# Reshaping a minibinder against a betaproteobacterial DNA transformation protein

The binder covers a mostly helical surface of its target, a DNA transformation protein from Betaproteobacteria. On one side lies a patch of leucines bordered by arginine and glutamate side chains. Beside it, an asparagine and a serine offer hydrogen bonds among tryptophans and further leucines, with a short loop at the edge. All structures and outcomes here come from computed predictions, with no measurement of affinity behind them.

Target sequence: MTDDTPIDSLRNLGPRSRQMLAAVGVHSRADLASRGAVEVWDAVRRAGLPASLNLLWALVGALEGRDWREVARTDRLDLLTRIEALAEARKHLGEGD

Starting binder sequence: PTPREREIRSLIIMIRILKRIYELLSKNPSPGAERMKRIVSAMIENDKENARALLNGEPPPPA

A model of the two together, with the target as the first chain:
């Protein structure tokens, strides 16, 4: 059974989040869970959309049932470290120029 | 103080701490320090964004 829950009905997420995620092909909780919060946020940024880091906290919270402010307090360093690792990997492979 | 006022104060305190960390990282240059400075800089900008939204009576992005 695929979790077709719409993005804007998930905790932390509303219509603006739905629009940004739709731009990168993420329409449901299942889509978000399949790619993961960090990869989806990174894809939104790479698409040239003005996603703040609050969106990243919100995506993690939506998947884990946590308020985005608690995610920011607890996971911020770990999540930013993962984003830096993706950026470094892209530079090594010649992506993201 | 109201919950909003407490949140603004907490963000300002965090920004001050992060700026101090950035300064300390700048004193000992290395590839690891430069990576951490980029991370700390992102945290500062995120906290500034949220503080500005609260000061303006706006919801922080995203909603």
């Amino acid at each position: 059974m695929t979790d077709d829950t719409p993005i804007d009905s998930l905790r932390n997420l509303g219509p603006r989040s739905r629009q940004m995620l739709a731009a990168v092909g993420v329409h449901s909780r299942a889509d978000l869970a399949s790619r993961g919060a960090v990869e989806v946020w990174d894809a939104v940024r790479r698409a040239g959309l003005p996603a703040s880091l609050n969106l990243l906290w919100a995506l993690v919270g939506a998947l884990e049932g946590r308020d985005w402010r608690e995610v920011a307090r607890t996971d911020r360093l770990d999540l930013l470290t993962r984003i830096e690792a993706l950026a470094e990997a892209r530079k090594h492979l010649g992506e993201g120029d | 103080p109201t919950p909003r006022e407490r949140e603004i104060r907490s963000l300002i305190i965090m920004i001050r701490i992060l700026k101090r960390i950035y300064e300390l990282l700048s004193k000992n240059p290395s590839p690891g320090a430069e990576r951490m400075k980029r991370i700390v800089s992102a945290m500062i900008e995120n906290d500034k964004e949220n503080a500005r939204a609260l000061l303006n009576g706006e919801p922080p992005p995203p909603a």

The 63-residue binder lays its second helix across this surface. Its Met36, Ile39, Ala42 and Met43 cover the patch around target Leu77 and Leu80, while its Asn46 and Asn50 hydrogen-bond to target Asn54. Its first helix reaches target Arg69, and its proline-rich C-terminal tail runs past target Trp68 toward Gly14. Each trial mutates the incumbent, meaning the best design so far.

## Trial 1: Methionine 43 to glutamate, alanine 63 to asparagine

With methionine 43 changed to glutamate and alanine 63 to asparagine, predicted affinity falls sharply. Binder Met43 rests against target Arg76, Leu77 and Leu80, and the terminal Ala63 bonds backbone to backbone with target Gly14. The variant cannot be placed reliably, so its contacts are unknown. A carboxylate among leucines is a plausible cause, but either mutation could contribute.

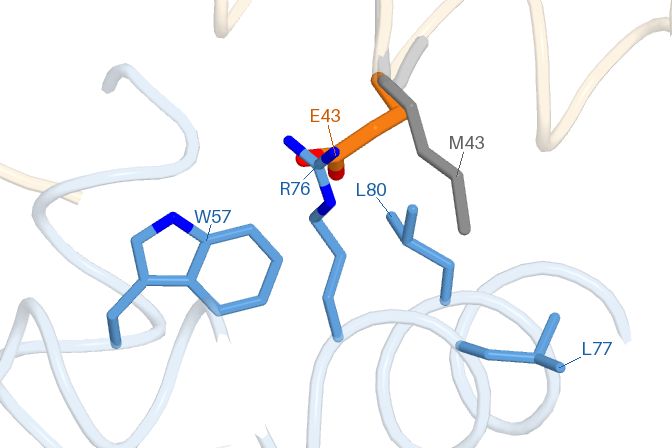
Methionine 43 to glutamate, overlaid on the incumbent's pose, with the old side chain gray, the new one orange and target Trp57, Arg76, Leu77 and Leu80 blue. Here and below, any dashes link polar atoms that lie close in one sampled model; the description keeps to bonds found in a majority of the models.

## Trial 2: Methionine 43 to glutamine, asparagine 46 to tyrosine

Mutating methionine 43 to glutamine and asparagine 46 to tyrosine is predicted to destabilize the complex severely. Binder Asn46, a turn beyond Met43, touches target Leu53 and hydrogen-bonds to Asn54 and Trp57. No dependable binding mode emerges for the variant. Glutamine puts polarity on the leucine patch and tyrosine may be too bulky for the asparagine's site, so both are suspects.

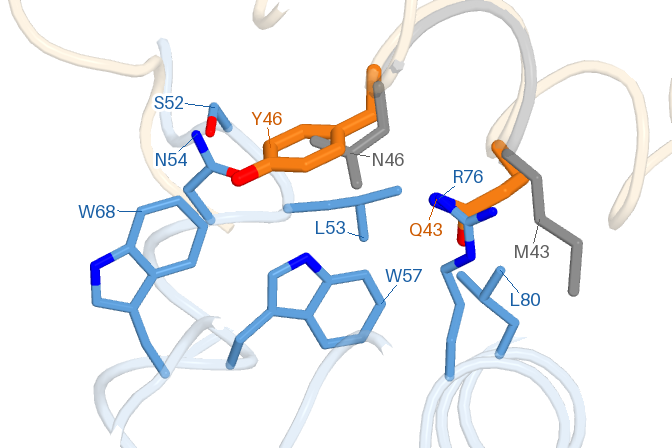
Methionine 43 to glutamine and asparagine 46 to tyrosine, overlaid on the incumbent's pose near target Leu53, Asn54, Trp57, Arg76 and Leu80.

## Trial 3: Arginine 35 to tyrosine, methionine 43 to leucine

Predicted affinity falls steeply on changing arginine 35 to tyrosine and methionine 43 to leucine. Tyr35, in the second helix, leans on target Glu84 as the arginine does. Leu43 keeps target Arg76 and Leu80 but misses Leu77, suggesting that a branched side chain lacks methionine's reach, although the paired mutation leaves this uncertain. Binder Glu7 also loses its salt bridge to target Arg69, and binder Arg38 its packing against Glu84.

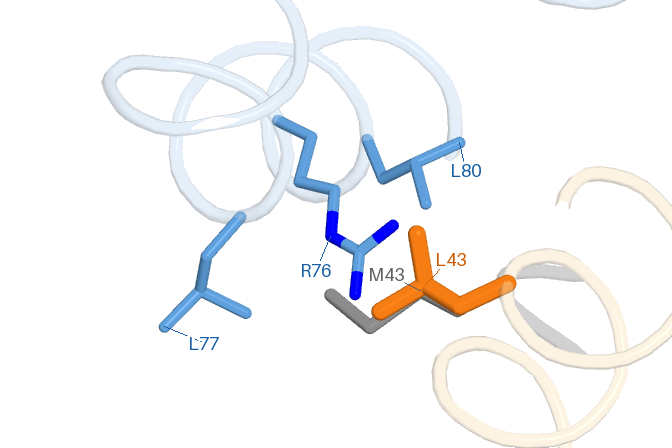
Methionine 43 to leucine beside target Arg76, Leu77 and Leu80.

## Trial 4: Methionine 14 to aspartate, proline 62 to aspartate

Changing methionine 14 to aspartate and proline 62 to aspartate is predicted to stabilize the complex, and both mutations enter the incumbent. In the first helix, Met14 only grazes target Arg76, whereas Asp14 forms a salt bridge with it. In the tail, Pro62 lies against target Asn54 and Leu55; Asp62 keeps Leu55 and hydrogen-bonds to the side chain and backbone of target Ser52. Binder Ala63 also gains contact with target Trp68. Each carboxylate finds a suitable partner, so neither can take sole credit.

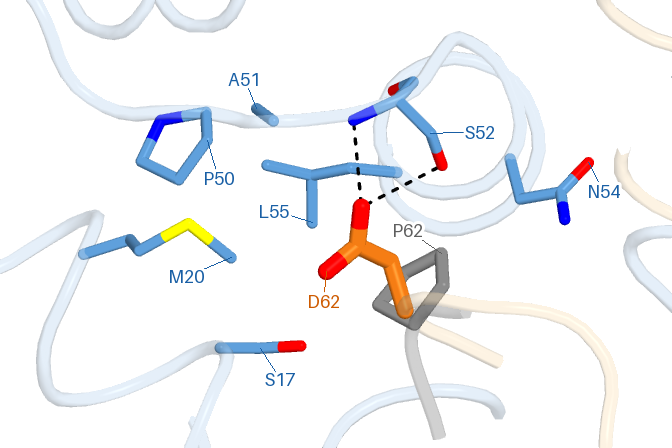
Proline 62 to aspartate near target Ser52, Asn54 and Leu55.

## Trial 5: Leucine 18 to glutamine, proline 61 to threonine

Leucine 18 to glutamine, together with proline 61 to threonine, brings a large fall in predicted affinity. Leu18, in the first helix, just brushes target Arg76, while Pro61 touches target Ser52 and bonds through its backbone to Ser52 and Asn54. The variant's placement is uncertain. It may lose packing within the binder, rigidity in the tail, or both.

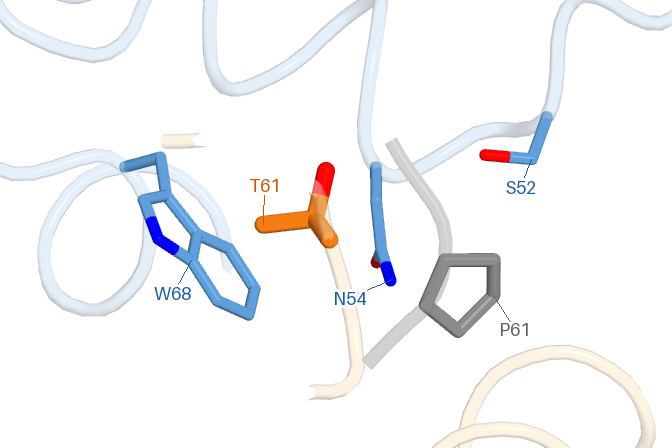
Proline 61 to threonine with target Ser52, Asn54 and Trp68.

## Trial 6: Aspartate 14 to asparagine, methionine 43 to aspartate

The complex is predicted to be greatly destabilized by aspartate 14 to asparagine with methionine 43 to aspartate. The first removes a charge paired with target Arg76, and the second puts a short, charged side chain where methionine covers target Leu77 and Leu80. Both look costly, but there is no trustworthy model of the new contacts.

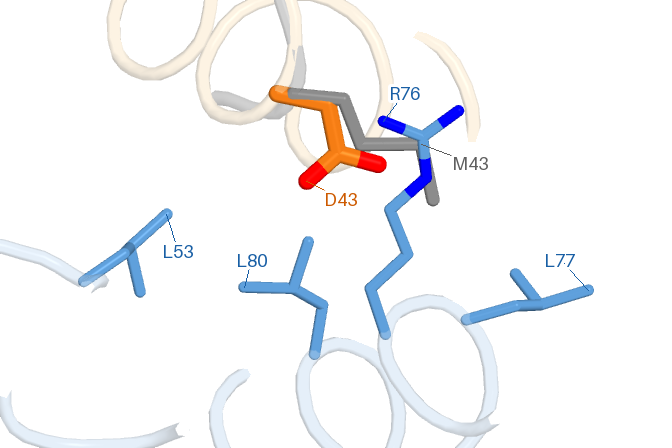
Methionine 43 to aspartate, overlaid on the incumbent's pose among target Leu53, Arg76, Leu77 and Leu80.

## Trial 7: Proline 29 to aspartate

Proline 29 to aspartate leaves predicted affinity essentially unchanged, and the incumbent keeps its proline. The position lies in the loop between the binder's helices, where neither residue makes lasting contact with the target, which probably explains the indifference.

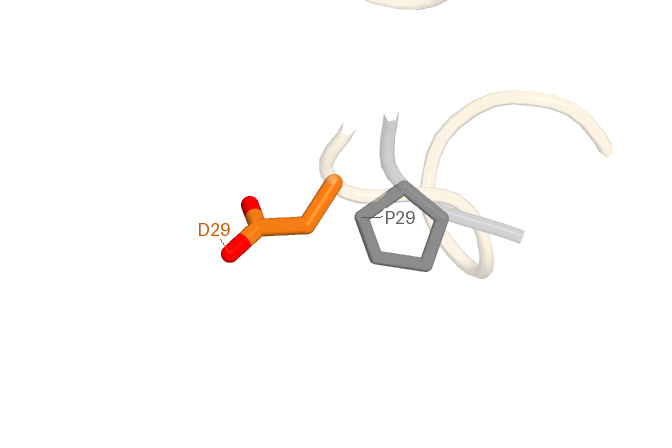
Proline 29 to aspartate, with no target residue near enough to draw.

## Trial 8: Aspartate 14 to glutamate

When aspartate 14 is lengthened to glutamate, predicted affinity falls. The salt bridge to target Arg76 survives, and binder Asn46 gains a hydrogen bond to that arginine, but binder Met36 comes away from target Leu77. Accommodating the extra methylene may shift the binder at the expense of hydrophobic packing.

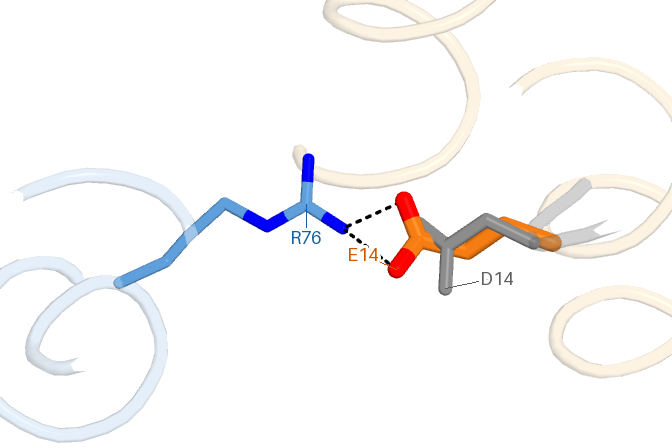
Aspartate 14 to glutamate opposite target Arg76.

## Trial 9: Arginine 38 to tyrosine, isoleucine 39 to leucine

Arginine 38 to tyrosine and isoleucine 39 to leucine, both in the second helix, are together predicted to destabilize the complex strongly. Tyr38 still touches target Glu84 but cannot replace the arginine's salt bridge. Ile39 spans target Leu80, Thr81 and Glu84, whereas Leu39 reaches only Leu80. Binder Arg35 and Ala42 also lose their packing, so this whole stretch appears to loosen, through either mutation or both.

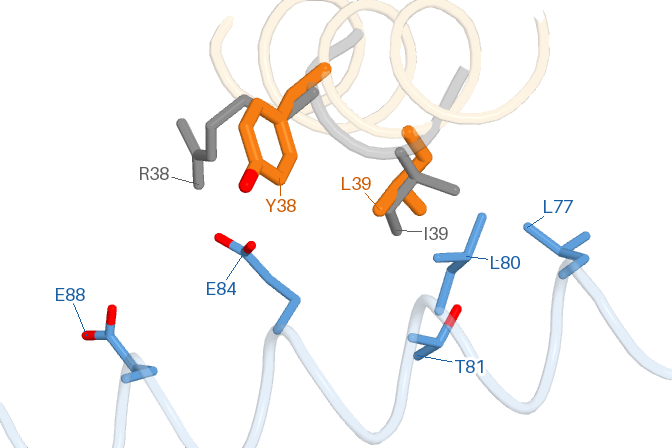
Arginine 38 to tyrosine and isoleucine 39 to leucine along target Leu77, Leu80, Thr81, Glu84 and Glu88.

## Trial 10: Asparagine 46 to threonine

Predicted affinity falls sharply with asparagine 46 to threonine alone. The asparagine's amide can both donate and accept hydrogen bonds, which suits its place by target Asn54 and Trp57. The variant has no reliable docked position, but the shorter, β-branched threonine probably cannot span the same partners.

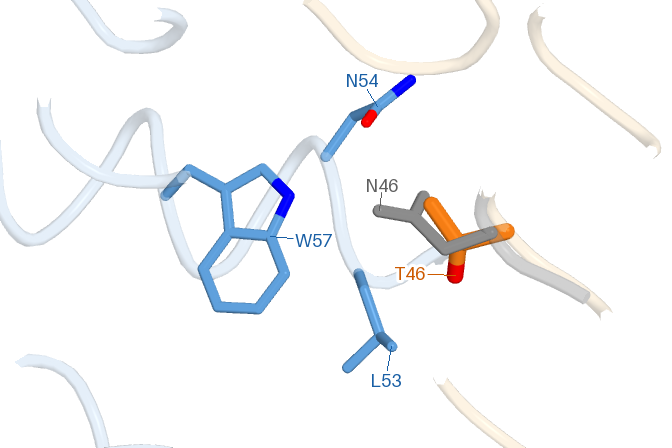
Asparagine 46 to threonine beside target Leu53, Asn54 and Trp57.

## Trial 11: Methionine 43 to tyrosine

On its own, methionine 43 to tyrosine is predicted to destabilize the complex greatly. Like leucine earlier, tyrosine retains target Arg76 and Leu80 but loses Leu77. Binder Asp14 loses its salt bridge, and binder Met36 and Ala42 leave the leucine patch, for which new packing of Asp62 against target Ser52 does not compensate. The rigid ring seems to disturb a site that flexible methionine fits.

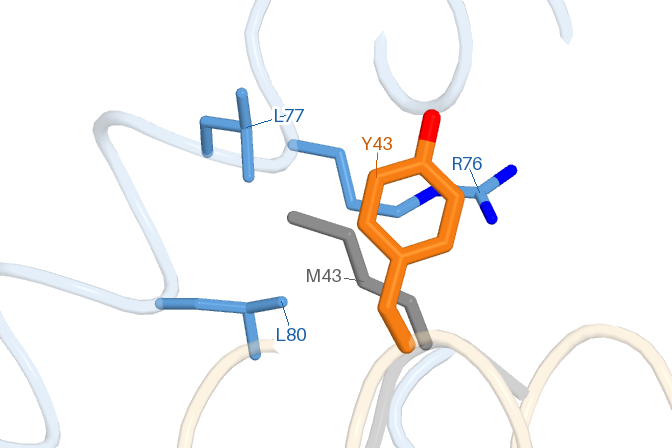
Methionine 43 to tyrosine with target Arg76, Leu77 and Leu80.

## Trial 12: Serine 10 to glycine

Predicted affinity holds about level after serine 10 to glycine, and the mutation is not carried forward. Neither residue engages the target consistently from this spot in the first helix. Glycine often weakens a helix, but no clear cost appears here.

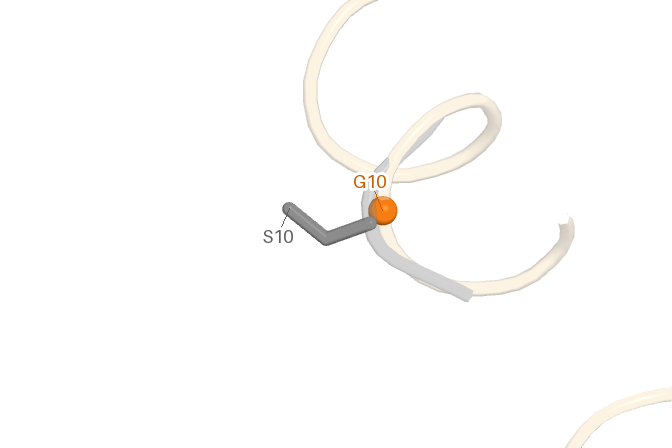
Serine 10 to glycine, with no target residue within drawing range.

## Trial 13: Proline 60 to valine

Changing proline 60 to valine makes predicted affinity fall steeply. Both side chains lie against target Trp68, so the contacts do not explain the result. One possibility is that proline's ring holds the tail in a conformation suited to the target.

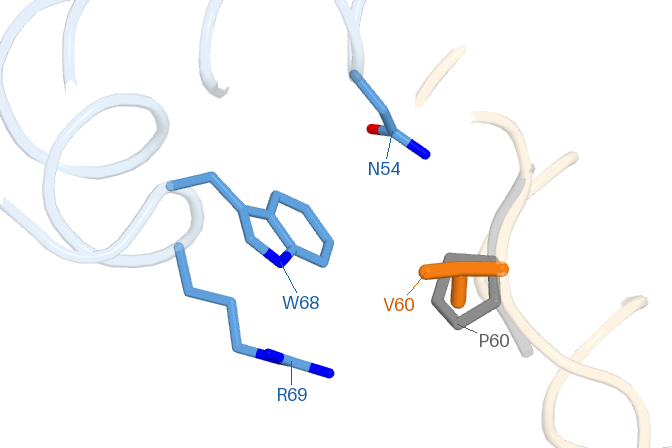
Proline 60 to valine near target Asn54, Trp68 and Arg69.

## Trial 14: Aspartate 14 to lysine, isoleucine 39 to leucine

Combining aspartate 14 to lysine with isoleucine 39 to leucine is predicted to destabilize the complex severely. Lys14 gives up the salt bridge to target Arg76, whose like charge may repel it. Leu39 keeps target Leu80 and Glu84 but misses Thr81, and binder Arg38 and Ala42 lose packing. Both Leu39 variants lose the Thr81 and Ala42 contacts, hinting that isoleucine's shape matters, though neither isolates it.

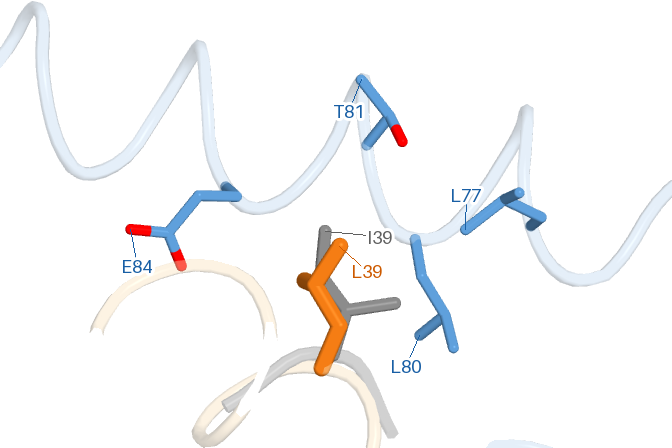
Isoleucine 39 to leucine among target Leu77, Leu80, Thr81 and Glu84.

## Trial 15: Proline 61 to phenylalanine

With proline 61 changed to phenylalanine, predicted affinity rises, and this variant becomes the incumbent. Proline touches target Ser52 and makes backbone hydrogen bonds to Ser52 and Asn54; the phenyl ring instead settles among target Asn54, Leu55, Ala58 and Trp68.

The tail's other contacts shift as well. Binder Asp62 leaves target Ser52 and Leu55 for Arg16, while the backbones of binder Pro60 and Ala63 gain hydrogen bonds to target Asn54 and Gly14, respectively. Covering a largely nonpolar site, along with these new bonds, appears to outweigh the losses.

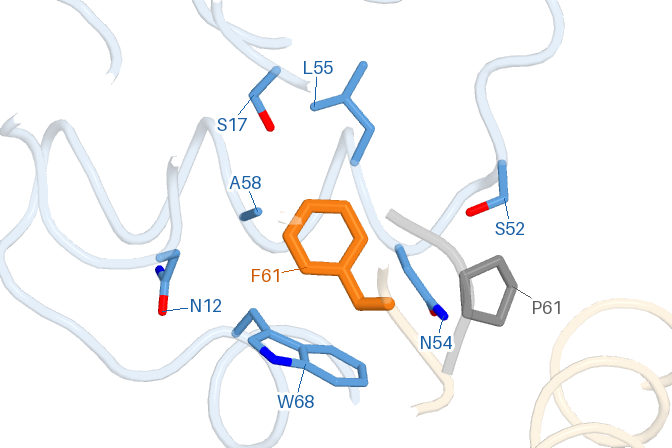
Proline 61 to phenylalanine with target Ser52, Asn54, Leu55, Ala58 and Trp68.

## Trial 16: Asparagine 50 to histidine

A large fall in predicted affinity follows asparagine 50 to histidine. From the second helix, Asn50 hydrogen-bonds to target Asn54, whereas His50 loses that bond and rests on target Trp68. The imidazole probably cannot reproduce the amide's geometry, and it may crowd the tail, which also uses Trp68.

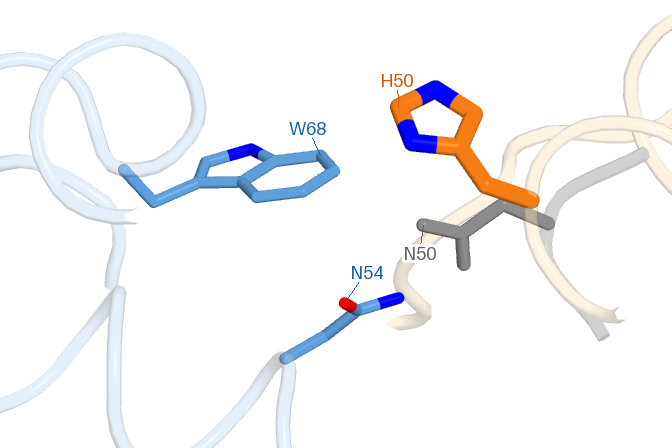
Asparagine 50 to histidine beside target Asn54 and Trp68.

## Trial 17: Glutamate 7 to valine, aspartate 14 to proline

Glutamate 7 to valine plus aspartate 14 to proline is predicted to destabilize the complex. The first helix loses its salt bridges to target Arg69 and Arg76, neither replacement finds a stable partner, and binder Met36 leaves target Leu77. Proline may also distort the helix. The penalty is nonetheless smaller than for the single mutations at binder positions 43, 46 and 50, suggesting that these bridges play a supporting part.

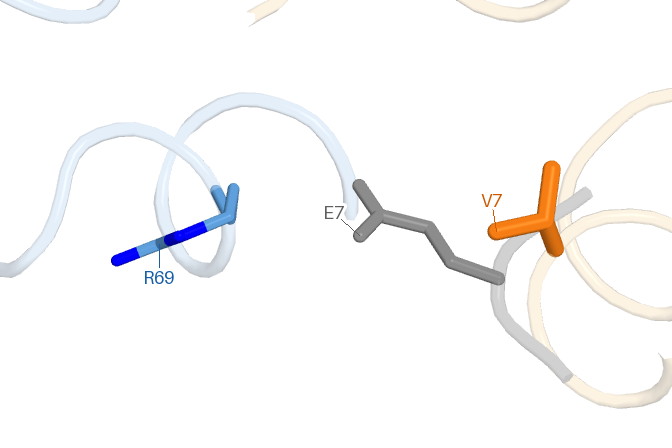
Glutamate 7 to valine opposite target Arg69.

## Trial 18: Methionine 43 to glutamate, alanine 63 to valine

Predicted affinity falls heavily with methionine 43 to glutamate and alanine 63 to valine. In the incumbent, Met43 covers the leucine patch and Ala63 bonds through its backbone to target Gly14, Arg16 and Ser17. The variant yields no convincing arrangement on the target. Valine could in principle keep backbone bonds, making the glutamate the likelier cause, but the trial does not separate them.

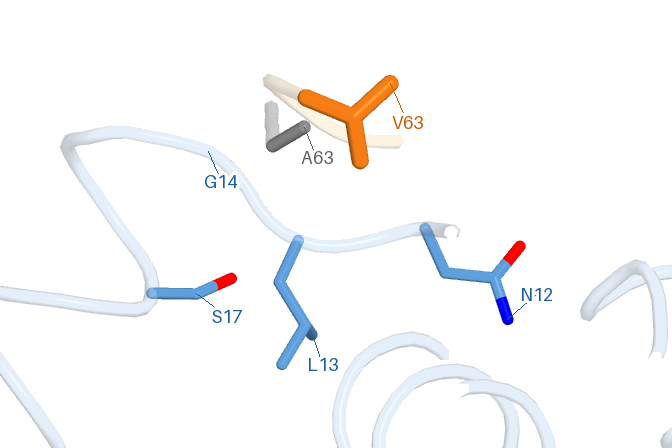
Alanine 63 to valine near target Asn12, Leu13, Gly14 and Ser17.

## The final design

The best design is the incumbent from trial 15, carrying methionine 14 to aspartate, proline 61 to phenylalanine and proline 62 to aspartate. Its predicted affinity is far above that of the starting design, and its interface is modelled with confidence.

Final binder sequence: PTPREREIRSLIIDIRILKRIYELLSKNPSPGAERMKRIVSAMIENDKENARALLNGEPPFDA

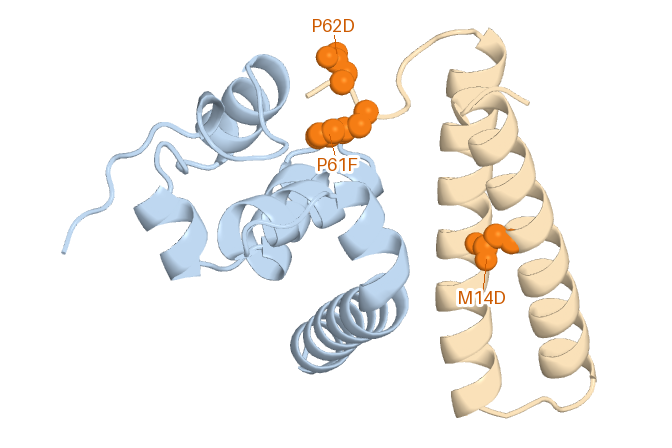
The final complex, with the target pale blue, the binder pale orange and side chains that differ from the start shown as orange spheres.

## What this target wants from a binder

The predictions favor a helix that fits closely over target Leu77 and Leu80, with flexible, nonpolar methionine at binder position 43 and probably isoleucine at 39, flanked by Met36 and Ala42. Every variant replacing Met43 fares far worse, although only tyrosine is tested alone. Farther along, they favor asparagine at binder positions 46 and 50, giving compact amides for the site around target Asn54 and Trp57.

Around this core, the favored charges complement the target's: binder Glu7 against Arg69, binder Asp14 and Asp47 against Arg76, and binder Arg35 and Arg38 against the acidic Glu84 and Glu88 edge. At position 14, aspartate does better than glutamate. In the tail, the predictions favor proline at 60 and an aromatic ring at 61 against target Leu55, Ala58 and Trp68, with the terminal backbone free to bond near target Gly14. Asp62 is compatible with this arrangement, but its own contribution is unresolved.

The changes to avoid are polar, charged or reshaped side chains on the leucine patch, replacement of the paired asparagines or Pro60, and removal or reversal of the complementary charges. Binder positions 10 and 29, away from the interface, tolerate the mutations tried but offer no predicted gain.